# Supplementary Note: Nanobody Swaps Against an AsnC Family Transcriptional Regulator

## The target and its site

The target was an AsnC family transcriptional regulator, possibly only one domain of the full protein. Members of this family are DNA-binding proteins that control gene expression in bacteria and archaea.

Target sequence: MSKLDRYDLSILAELQRDARISNQELAERIGLSPSPCSRRVKQLEDDGYISRQVALLDRKMLGLSLTAYVLIGMDRHTPERFENFEAAIRTLPQVLECSLVTGMDADYQLKVVVPDMDHYQKLLLGHLTRIEGVTSVRSSFVLNQVLNSTELPLTHLRS

The binder was a nanobody, a single antibody domain that contacts its target mainly through three loops, CDR1, CDR2 and CDR3. Residues are numbered sequentially along each chain, not by an antibody scheme.

Starting binder sequence: EVQLVESGGGLVQAGGSLRLSCAASGFTSRSEDMYWYRQAPGKEREWVAAIMRDGLTFYADSVKGRFTISRDNSKNTVYLQMNSLKPEDTAVYYCNVLLTLRSRKLTDYWGQGTQVTVSS

Predicted starting complex, target first:
């Protein structure tokens, strides 16, 4: 934690916003020459601070207009039930997040993205409700996505 | 015992209107998300409309602006008001709910359906 200096934090901040930035542009923005900048980026990757780089797609342009948060209740709270459920969920590309949660009338919370309610109903009736051990499914639909950021805060790392 | 009984179907000329009813028993329909589906001969059952427990409504693109789903909690009944009917709306209409009862088994319940036939 305390091994990251202000240059490292600036590199992480820039790469979170634009991973296609050239090393020369990155170096200029953070106040380094290109060679030390490149070495720092490689070290951040090697140390695991930069896990992977991917493109973020626009859901609406791709016709994925319905987002649902789905609460799943299980009949039993055993490792076997959870392992089977989680394996089944990994086969469903519409499910973007699956979390085992506390303090709710449910065991899992899913984030699901589909084109519309018809596609959601097919996922619900054809797949989610058929997973062994599922006893309840409660759906909440996103009416307005106010914020959806991938940028992690780094302020706790600054001295 | 959970039951869903659809009614209100019939023969109507294109441009006409019908109101379908889904009388629910064995559960409180206000507490659940309720759905209308339809199935034309030789076709897969397709979703038509939904009314969520919080009162939000959703419609298939093919029926938006023509159909209205509503609920009367005093009668434990869900309605589908169908206006400006077209021959392609001809189908058996089903209502549907997904429930977990004392058995703790999540089950989809369907009515027997009501026939809607729209003549040109």

Structures and outcomes alike were computed from models, and no effect on binding has been tested by experiment.

The site on the target combined helical residues (M117, D118, Q121, L124 and T129) with a strand surface (T135, S136, V137, R138 and F141) and nearby L143. It was largely greasy, with polar groups between the nonpolar patches and a positive charge at R138. In the starting model, binder L98 and L106 covered the target's T129 region from CDR3, while binder M52, L56 and F58 lay against its M117, F141 and L143 from CDR2. Binder E32 formed a salt bridge with the target's R138. Binder Y35 and Y37 both hydrogen-bonded to its Q121, and framework residue W47 rested nearby.

Each candidate below was built on the best design so far. The swap comes first, so a reader can pause and guess.

## CDR3 and CDR1 beside the strand

The first candidate carried L106H, in CDR3. It was far inferior by the score, and the starting design was kept. L106 had nestled against the target's T129, T135, S136 and V137; the variant's placement was too uncertain to read new contacts. A likely reason is that histidine is more polar than leucine and suits this partly nonpolar pocket less well.

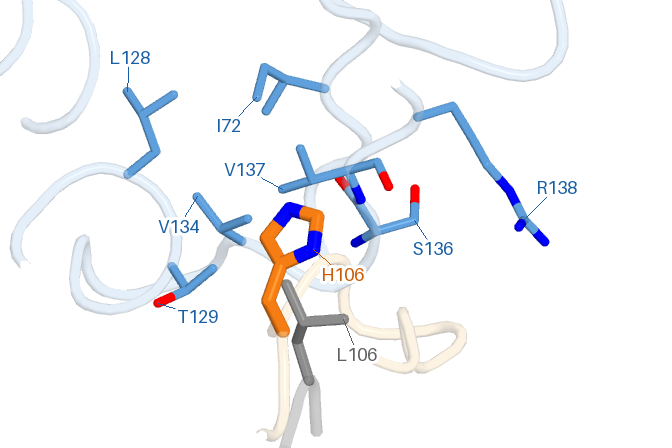
Close-up of L106H laid onto the earlier design's pose, with the old side chain gray, the new one orange and target residues including T129, S136 and V137 blue. Each close-up shows one of several predicted models, with close polar atoms joined by dashes; the text counts only contacts that most of the models share.

S29V, in CDR1, was computed to be neutral, and the best design so far did not change. Neither serine nor valine made a steady contact with the target, which probably explains why the swap mattered so little.

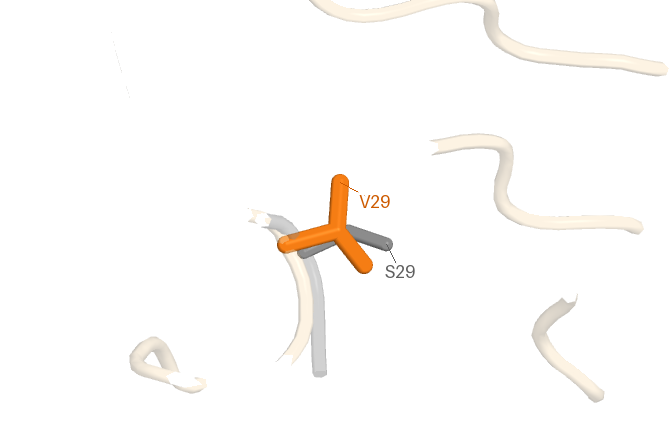
Close-up of S29V, where no target residue is close enough to be drawn.

The next candidate joined E32Y+T100D+L106Y, and it was predicted to bind far more weakly, so it was set aside. In the best design so far, E32 paired with the target's R138, T100 hydrogen-bonded to the backbone of its T135, and L106 covered its T129 to V137 surface. No reliable new arrangement was predicted. Tyrosine cannot replace glutamate's negative charge, which may have contributed, but the three effects cannot be separated.

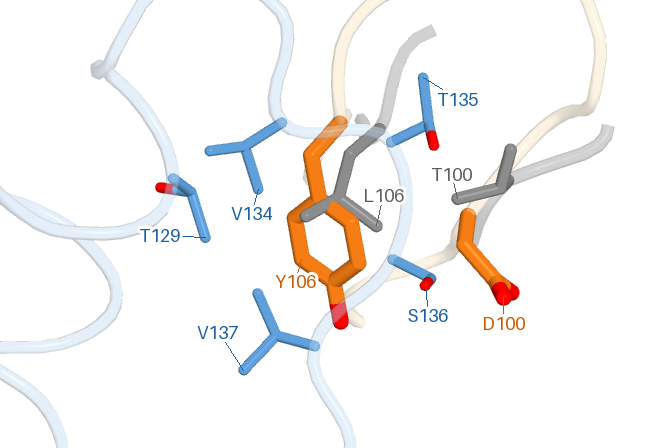
Close-up of L106Y and T100D, with target residues T129, V134, T135, S136 and V137.

## CDR2 and the arginine of CDR3

M52W, in CDR2, was computed to be strongly unfavorable and was not carried forward. M52 had rested on the target's F141, and the model did not settle on a position for the tryptophan variant. Both side chains are largely nonpolar, so tryptophan's greater bulk is the more plausible difficulty, though the contacts do not prove it.

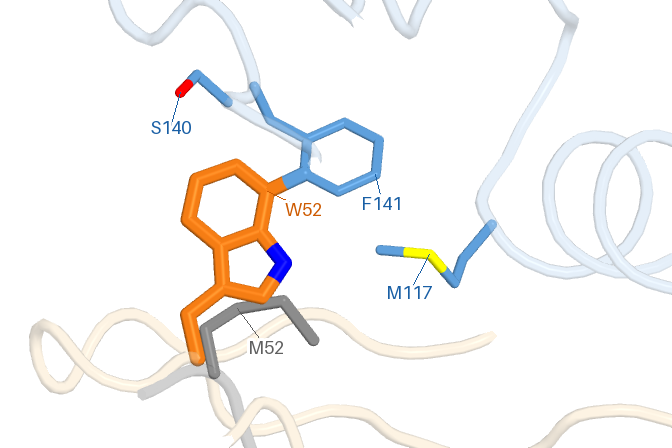
Close-up of M52W, with target residues M117, S140 and F141.

With Y35T+R104K+L106P, the modelled interaction got much weaker, and the best design so far stood. Y35 had bonded to and lain against the target's Q121, R104 had only grazed its M74, D75 and T135, and L106 had filled its usual place. The variant's pose was not trustworthy. Threonine offers much less surface than tyrosine, a possible factor, but the combination hides each swap's share.

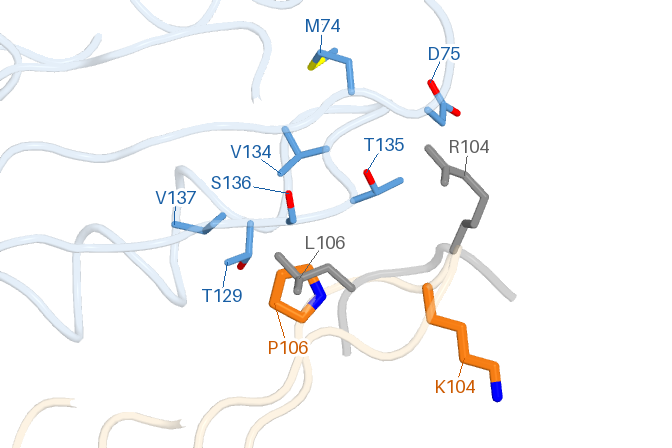
Close-up of L106P and R104K, with target residues including M74, D75, T129 and T135.

R104L tested that CDR3 position alone. It was inferior by the score, by a plain rather than a large margin, and was dropped. The arginine had made only light contact with the target's M74, D75 and T135, and the leucine variant had no dependable placement. Losing a positive charge near the negative D75 may account for the decline.

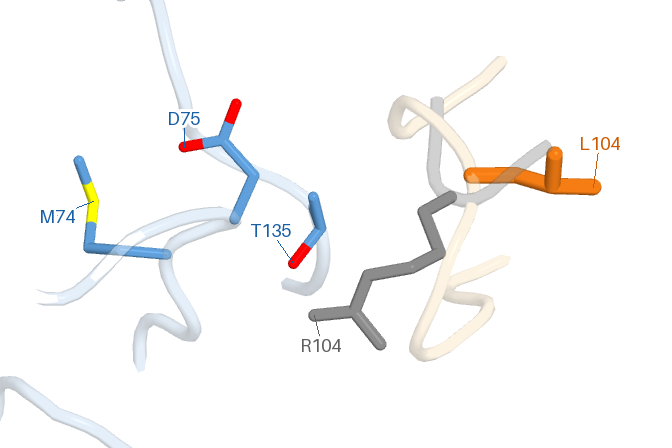
Close-up of R104L, with target residues M74, D75 and T135.

## T100, R30 and F58

T100I, in CDR3, was predicted to bind far more weakly, leaving the best design so far in place. The threonine side chain had hydrogen-bonded to the backbone of the target's T135 and packed against that residue. Isoleucine has a nonpolar side chain that cannot make such a bond, a likely cause of the loss, although the variant's own pose was unclear.

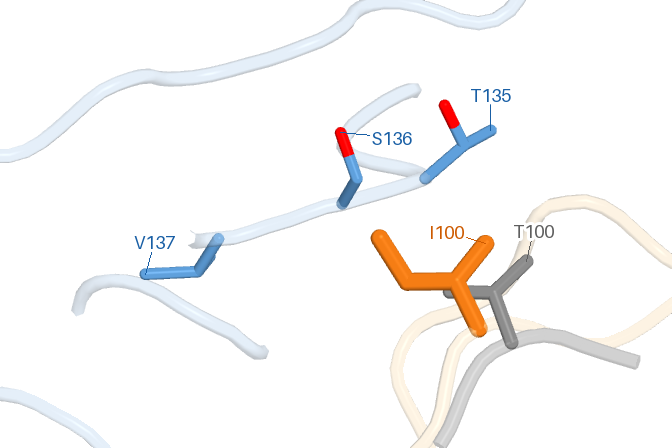
Close-up of T100I laid onto the earlier design's pose, with target residues T135, S136 and V137.

R30S, in CDR1, left the modelled interaction essentially unchanged, and the arginine stayed. Neither residue held a steady contact with the target, so removing this positive charge probably cost nothing because it was not being used.

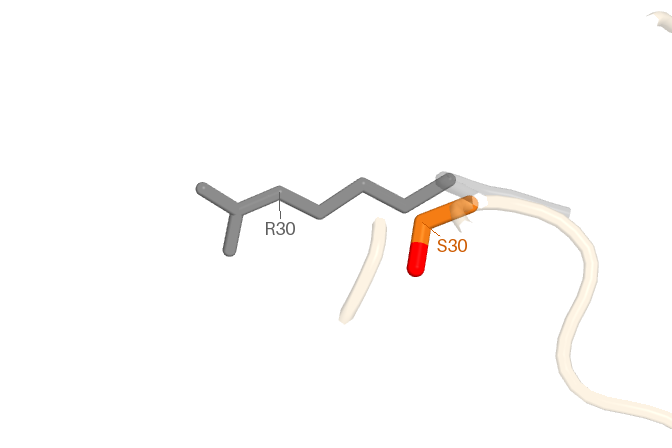
Close-up of R30S, where no target residue is close enough to be drawn.

F58N, in CDR2, was computed to be highly unfavorable and was rejected. The phenylalanine had lain across the target's M117 and F141. Asparagine is smaller and polar, so it probably could not supply the same nonpolar cover; its actual placement remained unresolved.

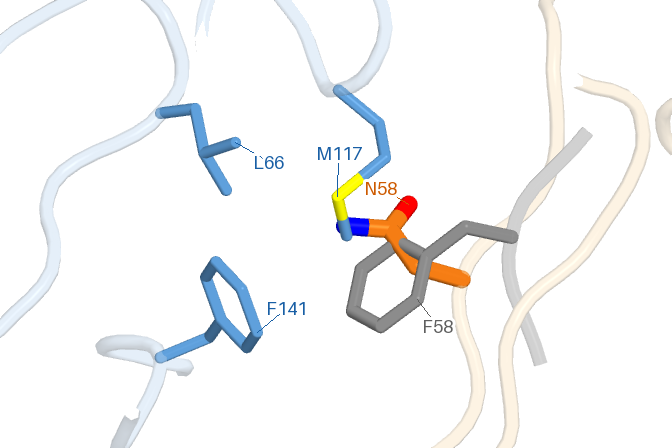
Close-up of F58N, with target residues L66, M117 and F141.

## The greasy face of CDR3

T100Q+L106N+D108H was far inferior by the score, and none of its swaps was kept. T100 had bonded to the backbone of the target's T135, L106 had covered T129 through V137, and D108 had lightly brushed L125. No firm pose replaced these contacts. Polar asparagine in place of leucine may have hurt, but this candidate could not assign the blame.

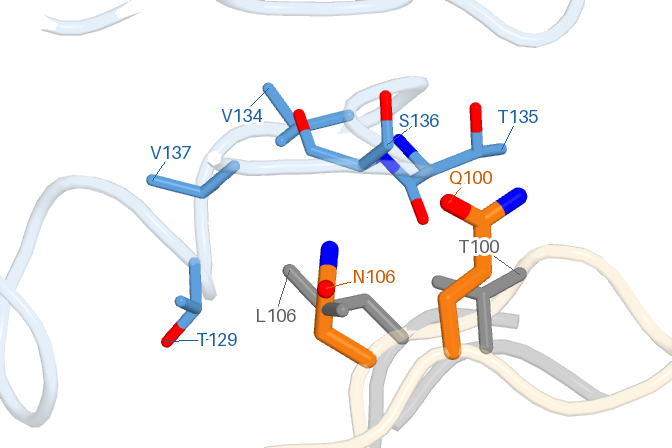
Close-up of L106N and T100Q, with target residues T129, V134, T135, S136 and V137.

L56A+L98I+L106D was predicted to bind far more weakly, and the best design so far held. L56 had touched the target's L143, L98 its L124 and T129, and L106 the strand beside them. The new contacts could not be read with confidence. A charged aspartate in a mostly nonpolar setting is one plausible problem, though the other two swaps may have contributed.

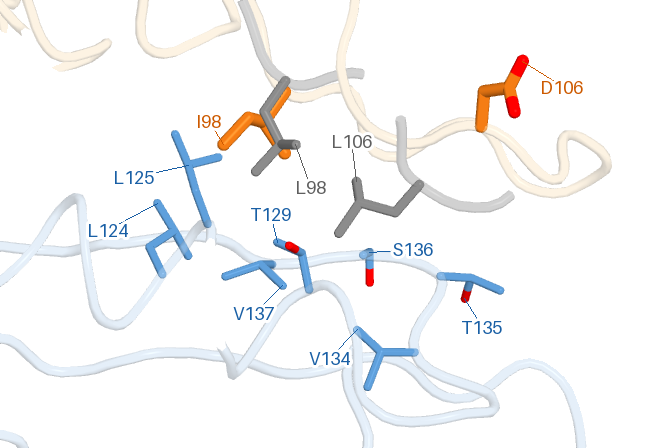
Close-up of L98I and L106D, with target residues including L124, L125, T129 and V137.

L98R, a single swap, made the modelled interaction much weaker and was not carried forward. The leucine had packed against the target's L124 and T129. Arginine would bring a positive charge to this greasy spot, which probably suits it poorly; the model gave no clear view of where the new side chain went.

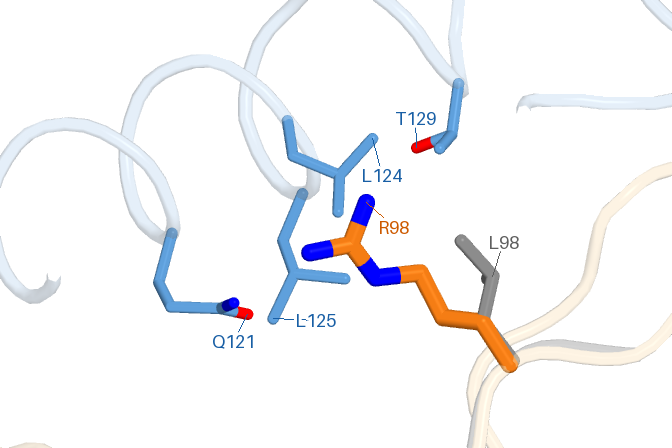
Close-up of L98R laid onto the earlier design's pose, with target residues Q121, L124, L125 and T129.

S31T+N96M+L101T was computed to be strongly favorable and became the best design so far. Residue 31 lies in CDR1, the others in CDR3. N96 had made no steady contact, whereas M96 packed on the target's L125, a match of nonpolar surfaces that may have helped. Positions 31 and 101 touched nothing steadily before or after. Binder D61 also came near the target's D116, an unhelpful pairing of like charges. Since the swaps arrived together, the gain belongs to the set.

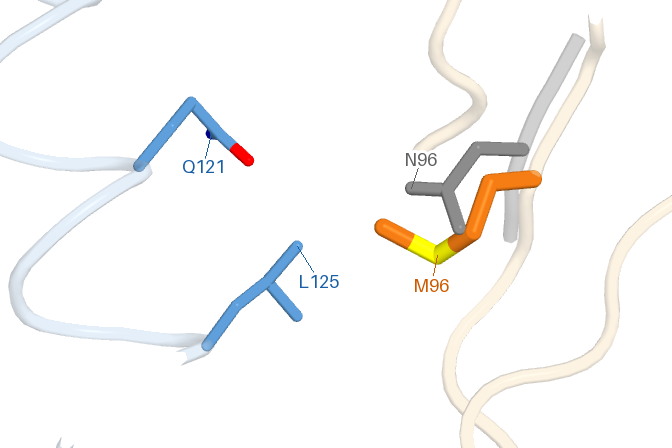
Close-up of N96M, with target residues Q121 and L125.

D108V, also in CDR3, was superior by the score, by a plain margin, and was carried forward. The aspartate had no steady contact in this design; the valine lightly touched the target's L125. A nonpolar side chain probably sits more comfortably beside leucine than a charged one, though so slight a contact explains the gain only in part.

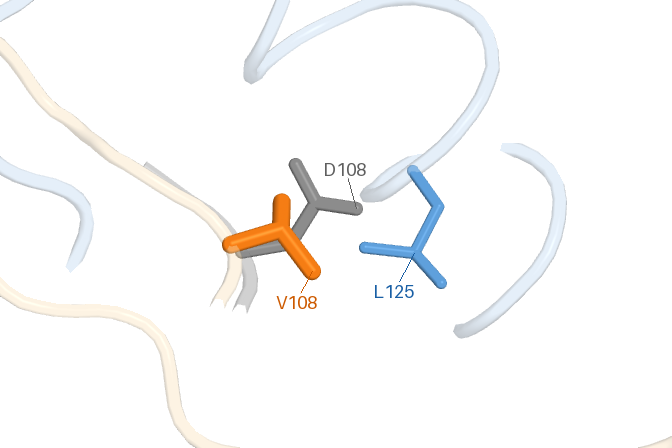
Close-up of D108V, with target residue L125.

## Position 35 and the surrounding contacts

Y35Q, in CDR1, was predicted to bind about as tightly as before, so the tyrosine was retained. Y35 had packed on the target's Q121; glutamine hydrogen-bonded to it instead, while binder Y37 lost its own hydrogen bond to that residue. The gain and loss may have roughly cancelled.

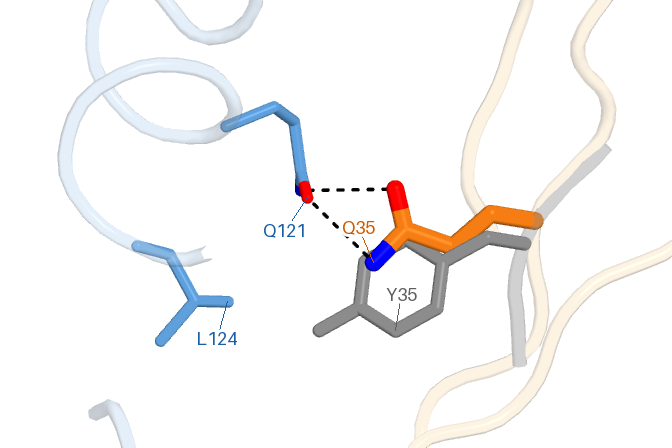
Close-up of Y35Q, with target residues Q121 and L124.

L98W+R104W+V108A was computed to be very unfavorable and was discarded. L98 had packed on the target's L124, L125 and T129, R104 had hydrogen-bonded to the backbone of its D75, and V108 had skimmed L125. The new placement was unreliable. Tryptophan cannot restore arginine's positive charge near D75, one possible cost among the three swaps.

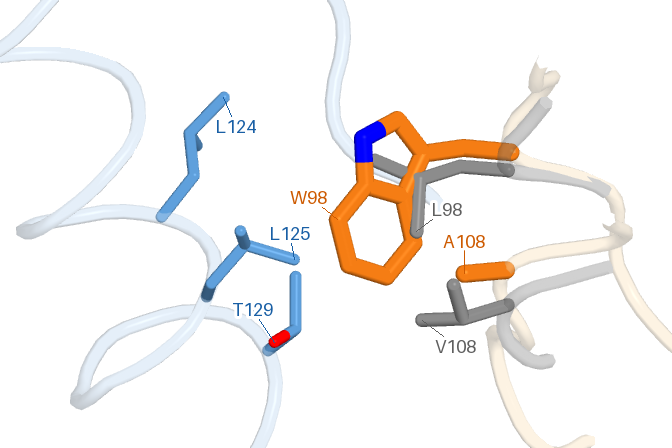
Close-up of L98W and V108A, with target residues L124, L125 and T129.

L56I+F58M+R104F gave a much weaker modelled interaction, and the best design so far remained. The binder shifted on the target. I56 kept only a faint contact with L143, M58 kept F141 but lost M117, and F104 exchanged the bond to D75 for a light touch on T135. Binder Y37 and W47 also lost contacts with the helical residues. The broad loss of contact fits the result, but no single swap can be held responsible.

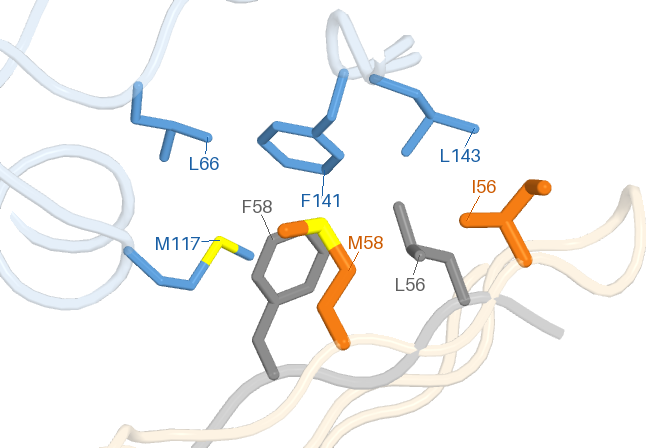
Close-up of F58M and L56I, with target residues L66, M117, F141 and L143.

Y35W was predicted to bind more tightly, by a plain margin, and replaced the best design so far. Y35 had packed only on the target's Q121, whereas W35 reached M117, Q121 and L124. Binder Y37 now packed on Q121 as well, and binder F58 gained L66. Tryptophan's larger aromatic surface probably suited this mixed patch.

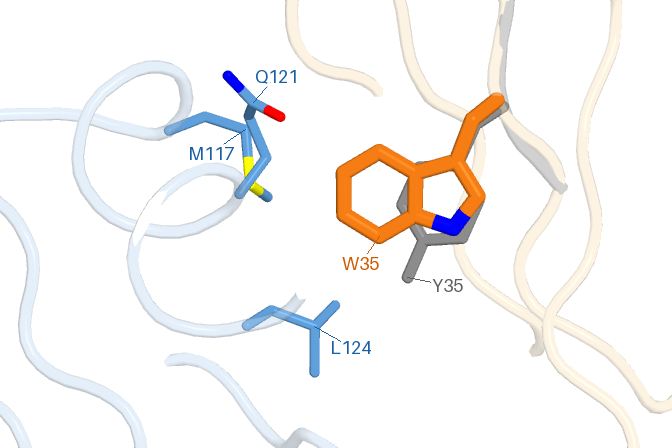
Close-up of Y35W, with target residues M117, Q121 and L124.

## The final design

The Y35W candidate was the overall best. It combined S31T, Y35W, N96M, L101T and D108V, and was far superior to the starting design by the score. Its modelled interface was confident and kept the salt bridge between binder E32 and the target's R138.

Final binder sequence: EVQLVESGGGLVQAGGSLRLSCAASGFTSRTEDMWWYRQAPGKEREWVAAIMRDGLTFYADSVKGRFTISRDNSKNTVYLQMNSLKPEDTAVYYCMVLLTTRSRKLTVYWGQGTQVTVSS

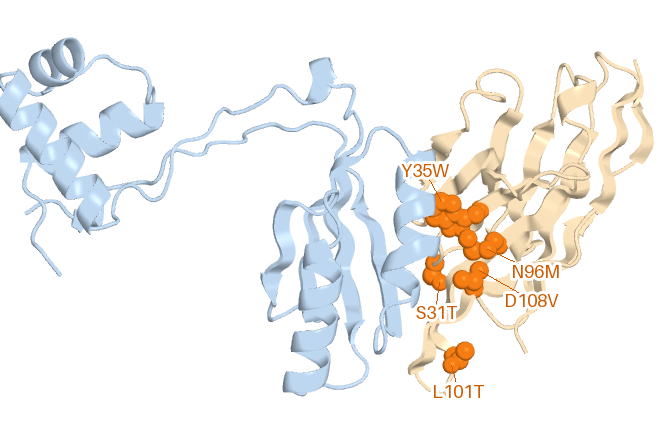
The whole final complex, with the target pale blue, the binder pale orange and the side chains that differ from the start shown as orange spheres.

## What this target wants from a binder

The predictions favored a broad nonpolar surface with a few well-placed polar contacts. In CDR3, position 106 favored leucine: every replacement came out far worse, though only histidine was tested alone. Position 98 also favored leucine, and arginine there was strongly disfavored; isoleucine and tryptophan appeared only in combinations. In CDR2, F58 and M52 carried the contact with the target's M117 and F141. Asparagine at 58 and tryptophan at 52 were each poorly tolerated, so both greasy character and fit appeared to matter.

Position 35 favored a large aromatic, with tryptophan ahead of tyrosine, while glutamine roughly matched tyrosine. Valine was preferred to aspartate at 108. Methionine at 96 looked promising beside the target's L125, but its benefit was never separated from S31T and L101T.

The polar needs were specific. T100 was best kept for its side-chain bond to the backbone of the target's T135, and R104 for its place beside D75. E32 appeared valuable opposite R138, although it was replaced only alongside other swaps. Positions 29 and 30 offered little leverage through the swaps tried.

The predictions advise against placing charge or strong polarity against the leucine-rich surface, or giving up the T100 bond for a greasy side chain. Two like-charge pairings persisted in the final model, binder R53 near the target's R138 and binder D61 near its D116. Neither binder position was varied, so whether relieving them would help remains open.